# Fitting a minibinder to a leucine-rich repeat protein

The surface in play is a row of neighbouring strands and their flanking loops on a leucine-rich repeat domain-containing protein from *Hafnia paralvei*. It mixes aromatic and greasy side chains with polar and charged ones, and a 73-residue minibinder is modelled across it.

The target: MLLHQRTSSSSSQSNTRFLNLDNQQLECLDGIELNASLMGLSIYNNQLSSYPEQIGMLSELQVLNISCNQMTKIPDSIGQLRALEMLDLGHNRLSELPDTMGKLTQLIYLYLSNNSLTDIPATFSALRNLRYLNITDNHLTAIPEAVFAMSALEELRLYTTKYPFLQKKLAN

The starting binder: MKYRTLKVLVKELRLGEVFRARKGGKWFRVKKIDPKNPLIVEIAAEDVDNPGHIEHFHKFPESEVTIRIPIEE

Predicted starting complex, target first:
């Protein structure tokens, strides 16, 4: 509940550092101004069927949430986002991820839950700053080999609908 | 039980509150709030209709969510 005297801009869209496009029923980003100085972009819960390539120009982007869309593929160009610290691709329709995500060496938080992944690229072994990896509710049958090289990893979530017994045992 | 709803900023959200991240969405009870870095808050929350099912939400601190509050009586 807002206080009477606590009025500030009610829209984050005019903020040159953050752009919140959540829940806009977007199918693409055409006609949406993306400031090159953005540090955070959220396109949570839209209708994107493909990755919007306009994001690749956001060289300062540290946070990207494009979860809860309908994407089936992430292109190699995602590797251009070299400043990313947090990436949420959860609740999409991804069956694979591009090798170039291994170039995102600043990543600390990676969320891939609720897709159709059977593995992650071997290049993810280069994600040496990754502290949090969530790959629950995918089609994993084993711990991806790249995980064993993630020396900074503090939390790993493997819960999947295919192996609920394994997930519950690891969580407890 | 009857509820009323209230829009709050993510940075104002509290443990045990029940929220939804989108209109018409499921209701989730907040179990953990983790300000991972200054740009993003992670909310770990349990689906109120599916106990044991935890979802993770990533929101800017200034984003709005809707909570529901029990009406007393």
């Amino acid at each position: 509940m807002l206080l009477h005297q606590r009025t500030s801009s009610s829209s984050s869209q005019s903020n040159t550092r953050f752009l919140n496009l959540d829940n806009q029923q977007l199918e693409c980003l055409d006609g949406i101004e993306l400031n090159a100085s953005l540090m955070g972009l959220s396109i949570y819960n839209n209708q994107l069927s493909s990755y919007p390539e306009q994001i690749g120009m956001l060289s300062e982007l540290q946070v990207l949430n494009i979860s809860c869309n309908q994407m089936t593929k992430i292109p190699d160009s995602i590797g251009q986002l070299r400043a990313l610290e947090m990436l949420d691709l959860g609740h999409n329709r991804l069956s694979e991820l591009p090798d170039t995500m291994g170039k995102l060496t600043q990543l600390i938080y990676l969320y891939l839950s609720n897709n159709s992944l059977t593995d992650i690229p071997a290049t993810f072994s280069a994600l040496r700053n990754l502290r949090y990896l969530n790959i629950t509710d995918n089609h994993l049958t084993a711990i991806p080999e790249a995980v064993f090289a993630m020396s900074a990893l503090e939390e790993l979530r493997l819960y999947t609908t295919k192996y609920p017994f394994l997930q519950k045992k690891l969580a407890n | 039980m009857k509820y009323r709803t209230l829009k709050v900023l993510v940075k104002e959200l509290r443990l045990g509150e029940v929220f939804r991240a989108r209109k018409g969405g499921k209701w989730f009870r907040v179990k953990k709030i983790d300000p991972k870095n200054p740009l993003i808050v992670e909310i770990a929350a349990e689906d109120v209709d599916n106990p044991g099912h935890i979802e993770h939400f990533h929101k800017f601190p200034e984003s709005e969510v809707t909570i529901r509050i029990p009406i007393e009586e």

All structures, and the effects of all sequence changes, come from computation rather than measurement. Each round mutates the binder and compares it with the baseline, the best design so far.

## The central strands and their edges

What happens with L39G and F60N? The binder's Leu39 rests on the target's Phe18, Met39, Gln62 and Val63, while Phe60 covers target Phe18, Asn20 and Gly40 through Ser42. Predicted affinity falls sharply, and no reliable pose emerges. Removing both hydrophobic side chains probably strips away too much buried surface.

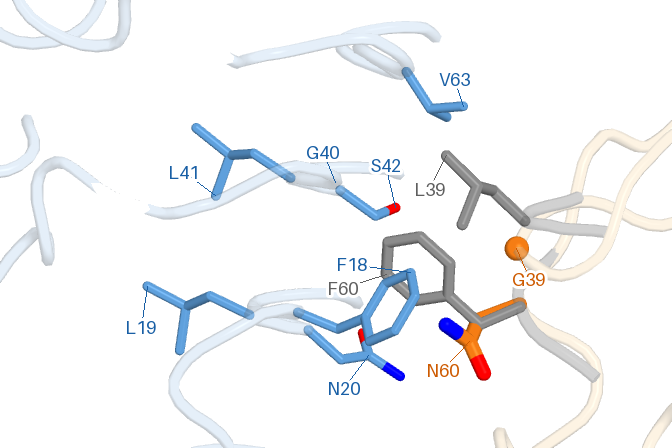
L39G and F60N laid onto the earlier pose near target Phe18, Asn20 and Val63, with old side chains gray, new ones orange and target residues blue. The close-ups each come from a single predicted structure, whose polar contacts are dashed; the description keeps to bonds found in a majority of the models.

How does H58R fare? His58 lies against the target's Met86 and Tyr111, hydrogen-bonds to its Asp88, and makes a backbone hydrogen bond with its Asn65. The variant is a far poorer predicted binder, with no dependable placement. Arginine could pair with aspartate in principle, but this spot seems to need histidine's compact ring.

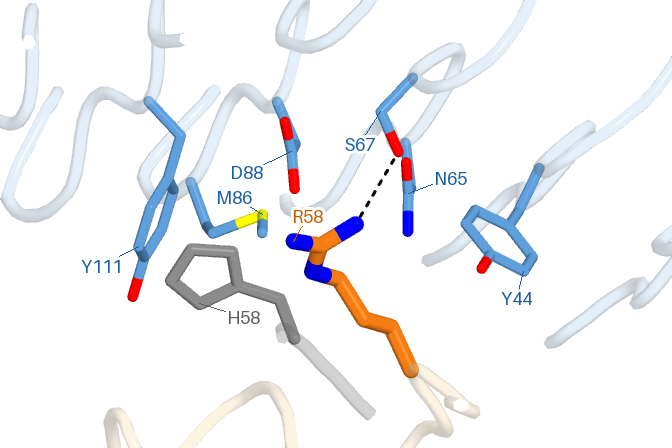
H58R beside target Asn65, Met86, Asp88 and Tyr111.

What about R4K and T5E, on the binder's first strand? Neither original residue touches the target consistently. Predicted affinity is essentially unchanged. The replacements make no lasting contact either, and the baseline stays.

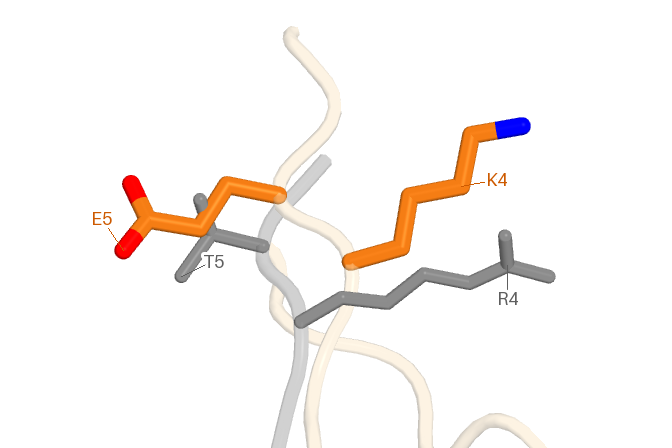
R4K and T5E, with no target residue close enough to draw.

What do K36F and E42R do together? Lys36 leans on the target's Tyr109 and makes a backbone hydrogen bond with it; Glu42 hydrogen-bonds to target Tyr111. By the model, binding is about as likely as before, so neither is kept. Phe36 has no stable contact, but Arg42 retains the Tyr111 bond and reaches Tyr109. New hydrogen bonds from the binder's first strand to target Arg6 and Ser9 may help offset the loss.

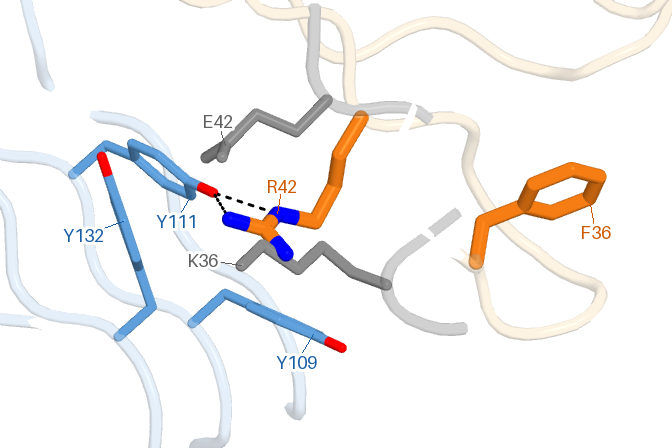
K36F and E42R near target Tyr109, Tyr111 and Tyr132.

Where do R22S and L39M lead? Arg22 touches the target's Asn45, and Leu39 sits in the patch around target Phe18 and Val63. This is a better predicted binder, and it becomes the baseline. Ser22 touches target Asn23 instead, while Met39 keeps leucine's partners. Flexible methionine may fit more comfortably, though either mutation could be responsible.

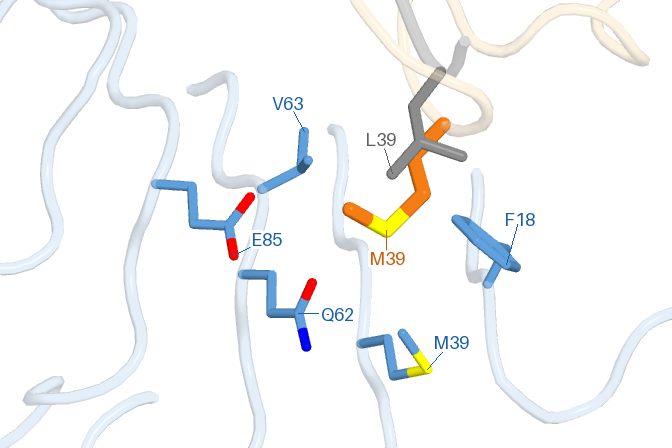
L39M among target Phe18, Met39, Gln62 and Val63.

What comes of E62M? The binder's Glu62 sits in a loop with no regular target contact. The mutation is expected to hurt badly, and the model cannot place the binder with confidence. The contacts do not explain why.

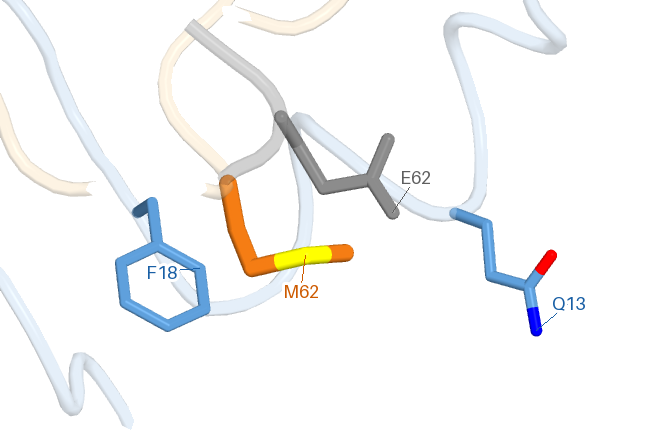
E62M near target Gln13 and Phe18.

How do K59L and F60Y play out? Lys59 forms a salt bridge with the target's Asp22 and touches its Tyr44; Phe60 lies over the strands around target Gly40. Predicted affinity is much lower, and the pose becomes uncertain. Leucine cannot make the salt bridge, and tyrosine's hydroxyl may crowd a snug site. Their effects cannot be separated here.

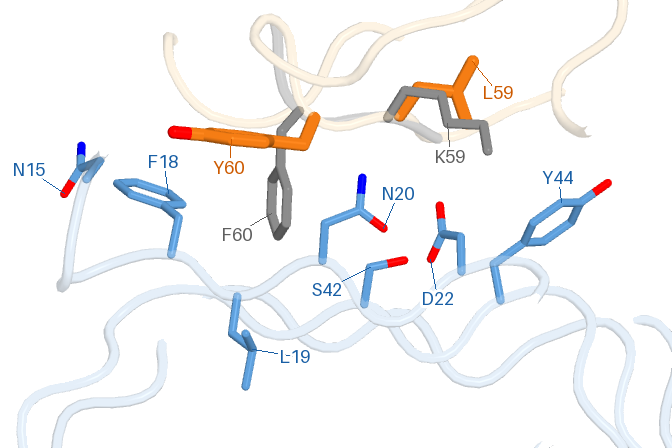
K59L and F60Y laid onto the earlier pose near target Phe18, Asn20, Asp22 and Tyr44.

## Around the target's tyrosines

What follows from K36V and E42I? Lys36 meets target Tyr109, and in this baseline Glu42 pairs with target Arg157 as well as Tyr111. The model finds binding far less likely and settles on no trustworthy pose. Both replacements are short, branched and nonpolar, so the side-chain bond to Tyr111, which even arginine kept, is presumably lost.

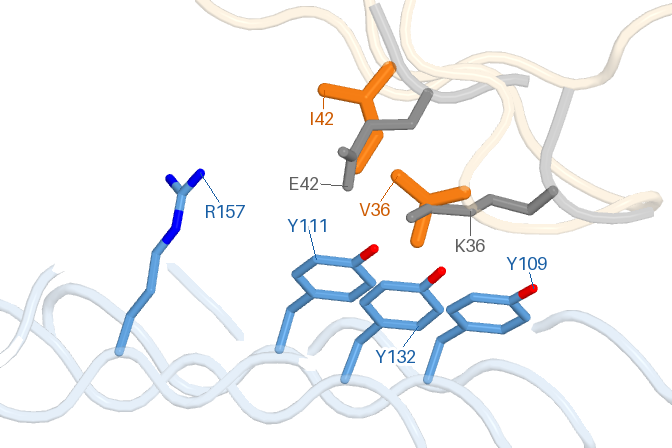
K36V and E42I beside target Tyr109, Tyr111 and Arg157.

What does I40F change? Ile40 only grazes the target's Val63 and Met86. Predicted affinity rises, and the mutation joins the baseline. Phe40 settles against target Met86 and Tyr109, probably filling space that isoleucine leaves open. As a lone mutation, it earns the credit.

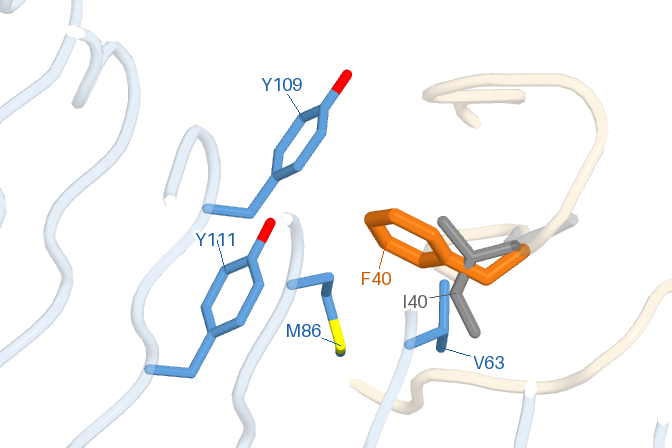
I40F among target Val63, Met86, Tyr109 and Tyr111.

How about K7G with K36I? Lys7 shares a backbone hydrogen bond with the target's Ser9, and Lys36 still engages target Tyr109. The result is a poorer predicted binder. Gly7 loses its contact, while Ile36 touches Tyr109 without the backbone bond. Glycine may loosen the strand, but either loss could matter.

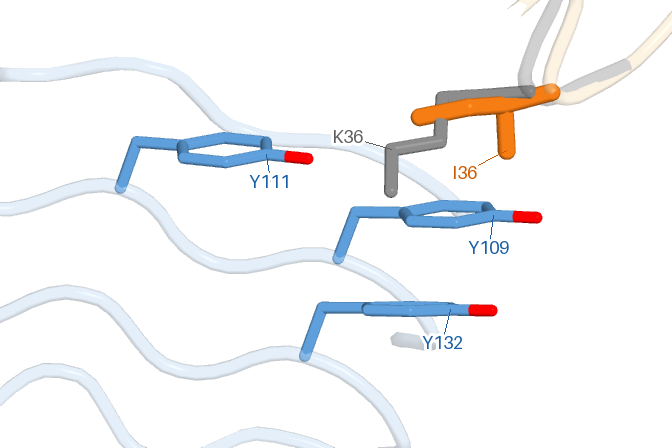
K36I near target Tyr109, Tyr111 and Tyr132.

What is the effect of K36R and S63A? Lys36 has target Tyr109 as its partner, and Ser63 hydrogen-bonds to target Asn20. The pair is expected to help, and both are carried forward. Ala63 merely brushes Asn20. Arg36 keeps the Tyr109 contacts and adds packing on target Tyr132, a hydrogen bond to Tyr111 and a salt bridge with Glu155, despite the nearby positive Arg157. That network is a plausible cause, although arginine is not tested alone.

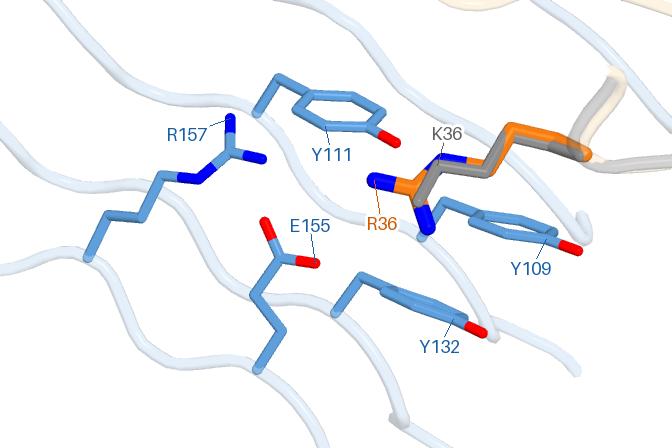
K36R among target Tyr109, Tyr111, Tyr132, Glu155 and Arg157.

What if R36K comes with F60L? Arg36 holds that network, and Phe60 spreads from target Phe18 to Ser42. Binding becomes less likely, by the model. Lys36 retains only Tyr109, Leu60 touches only target Asn20 and Ser42, and the binder's Glu42 loses its salt bridge. Leucine may cover too little of the surface, though both mutations shed contacts.

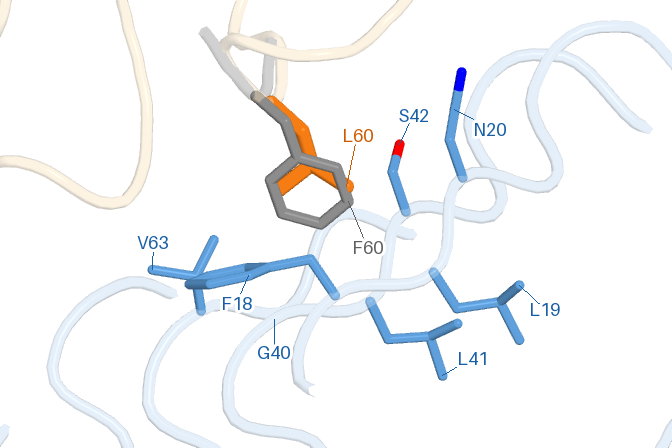
F60L over target Phe18, Asn20, Gly40 and Ser42.

## The N-terminal segment and the Arg157 side

How do K7S and R36W turn out? Lys7 bonds to target Ser9 through the backbone, while Arg36 links the target's tyrosines and Glu155. Predicted affinity drops steeply. Ser7 preserves its bond, whereas Trp36 keeps Tyr109 and Tyr132 but loses Tyr111 and Glu155. Tryptophan is the likelier culprit, perhaps through its bulk.

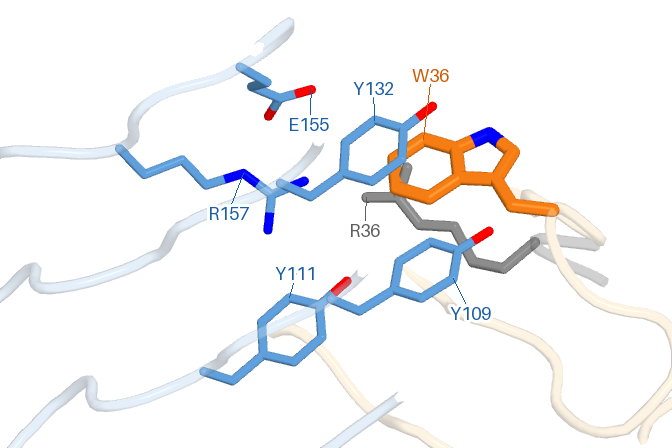
R36W beside target Tyr109, Tyr111, Tyr132 and Glu155.

What do K7I and K59Q bring? Lys7 has its backbone link to target Ser9, and Lys59 its salt bridge with target Asp22. Together they are expected to hurt. Ile7 keeps the link, but Gln59 only skims target Asp22 and Tyr44, and the binder's Phe40 slips off target Val63. The missing charge pair is the most direct explanation.

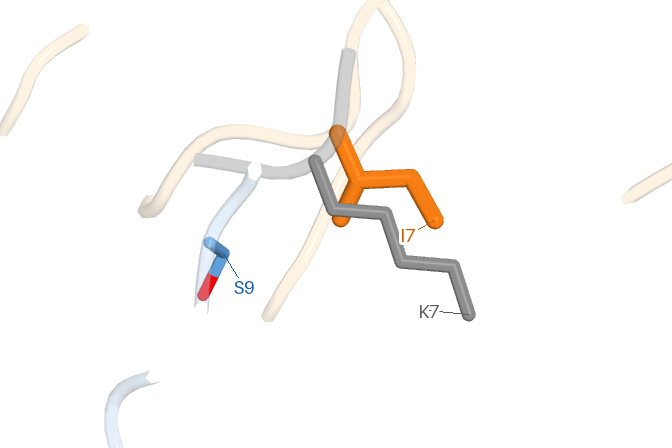
K7I next to target Ser9.

What happens when R36K accompanies N37S? Arg36 reaches from target Tyr109 to Glu155, and Asn37 lightly touches target Glu85 and Tyr109. Predicted affinity holds about level, and the baseline stands. Lys36 contacts Tyr109 and Tyr132, Ser37 grazes Tyr109, and Phe40 again leaves Val63. Arginine's extra bonds therefore look dispensable here, which points toward F60L as the cause of the earlier decline.

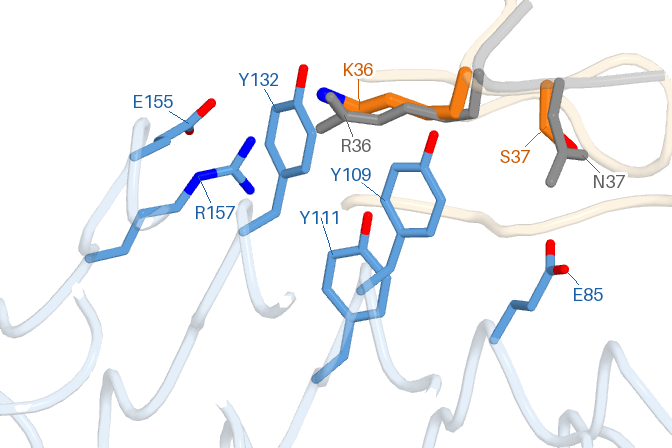
R36K and N37S near target Glu85, Tyr109, Tyr132 and Glu155.

And K7S with N37S? Lys7 pairs with target Ser9, while Asn37 is only in glancing contact with the target. The model rates binding about equally likely, so neither is adopted. Ser7 adds a backbone hydrogen bond to target Ser8, and Ser37 has no consistent contact. This tolerance of K7S strengthens the case against Trp36.

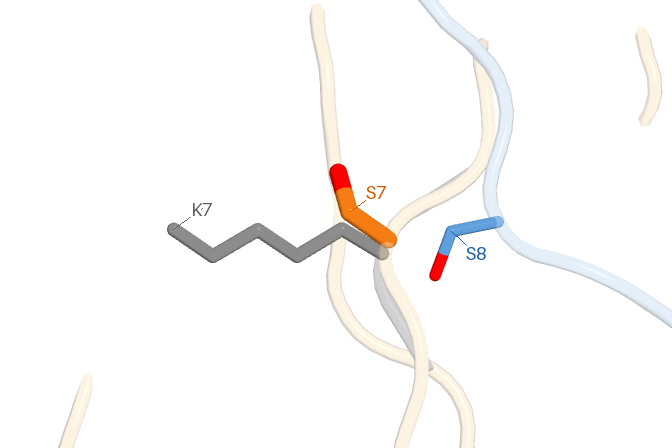
K7S next to target Ser8.

What results from E17Y and H56W? Glu17 forms a salt bridge with the target's Arg6, and His56 both touches and hydrogen-bonds to target Arg157. This is a much poorer predicted binder, and its pose shifts. Tyr17 loses contact, and Trp56 stays against Arg157 without the hydrogen bond. Trading two polar interactions for bulk may dislodge the binder.

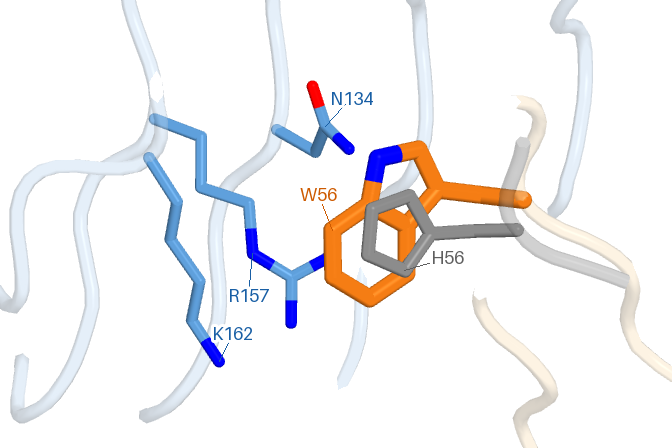
H56W near target Asn134, Arg157 and Lys162.

## What this surface asks of a binder

The best design carries R22S, K36R, L39M, I40F and S63A. It is a far better predicted binder than the start, with a confidently modelled interface.

Its sequence: MKYRTLKVLVKELRLGEVFRASKGGKWFRVKKIDPRNPMFVEIAAEDVDNPGHIEHFHKFPEAEVTIRIPIEE

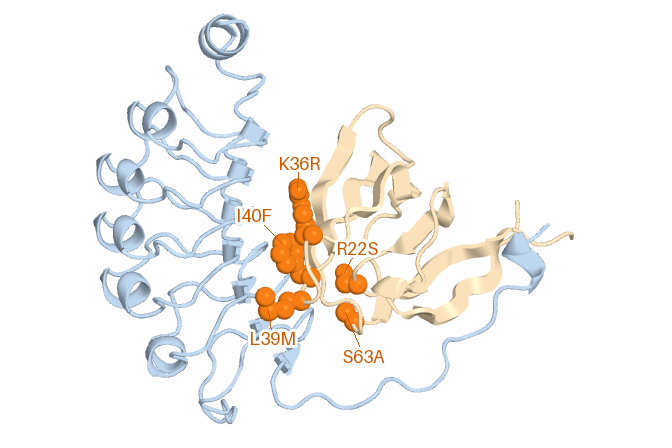
The final complex, with the target pale blue, the binder pale orange and side chains that differ from the start as orange spheres.

The predictions favor a hydrophobic core on the binder: Met39 by the target's Phe18 and Val63, Phe40 against its Met86 and Tyr109, and Phe60 over its Gly40. Phe40 is the one gain traced to a single mutation, and every variant replacing Phe60 fares worse, though always with a second change.

Around that core, they favor polar partners: His58 for target Asp88, a positive Lys59 for Asp22, a hydrogen-bonding side chain at 42 for Tyr111, and arginine or lysine at 36 along the tyrosines. Glu17 and His56, facing the target's Arg6 and Arg157, seem worth keeping, as does a position 7 that preserves the backbone bond to target Ser9.

The predictions argue against arginine at 58 and methionine at 62. On the weaker evidence of paired mutations, they also discourage glycine at 7 or 39, tryptophan at 36 or 56, and short, branched hydrophobic residues at 36 or 42.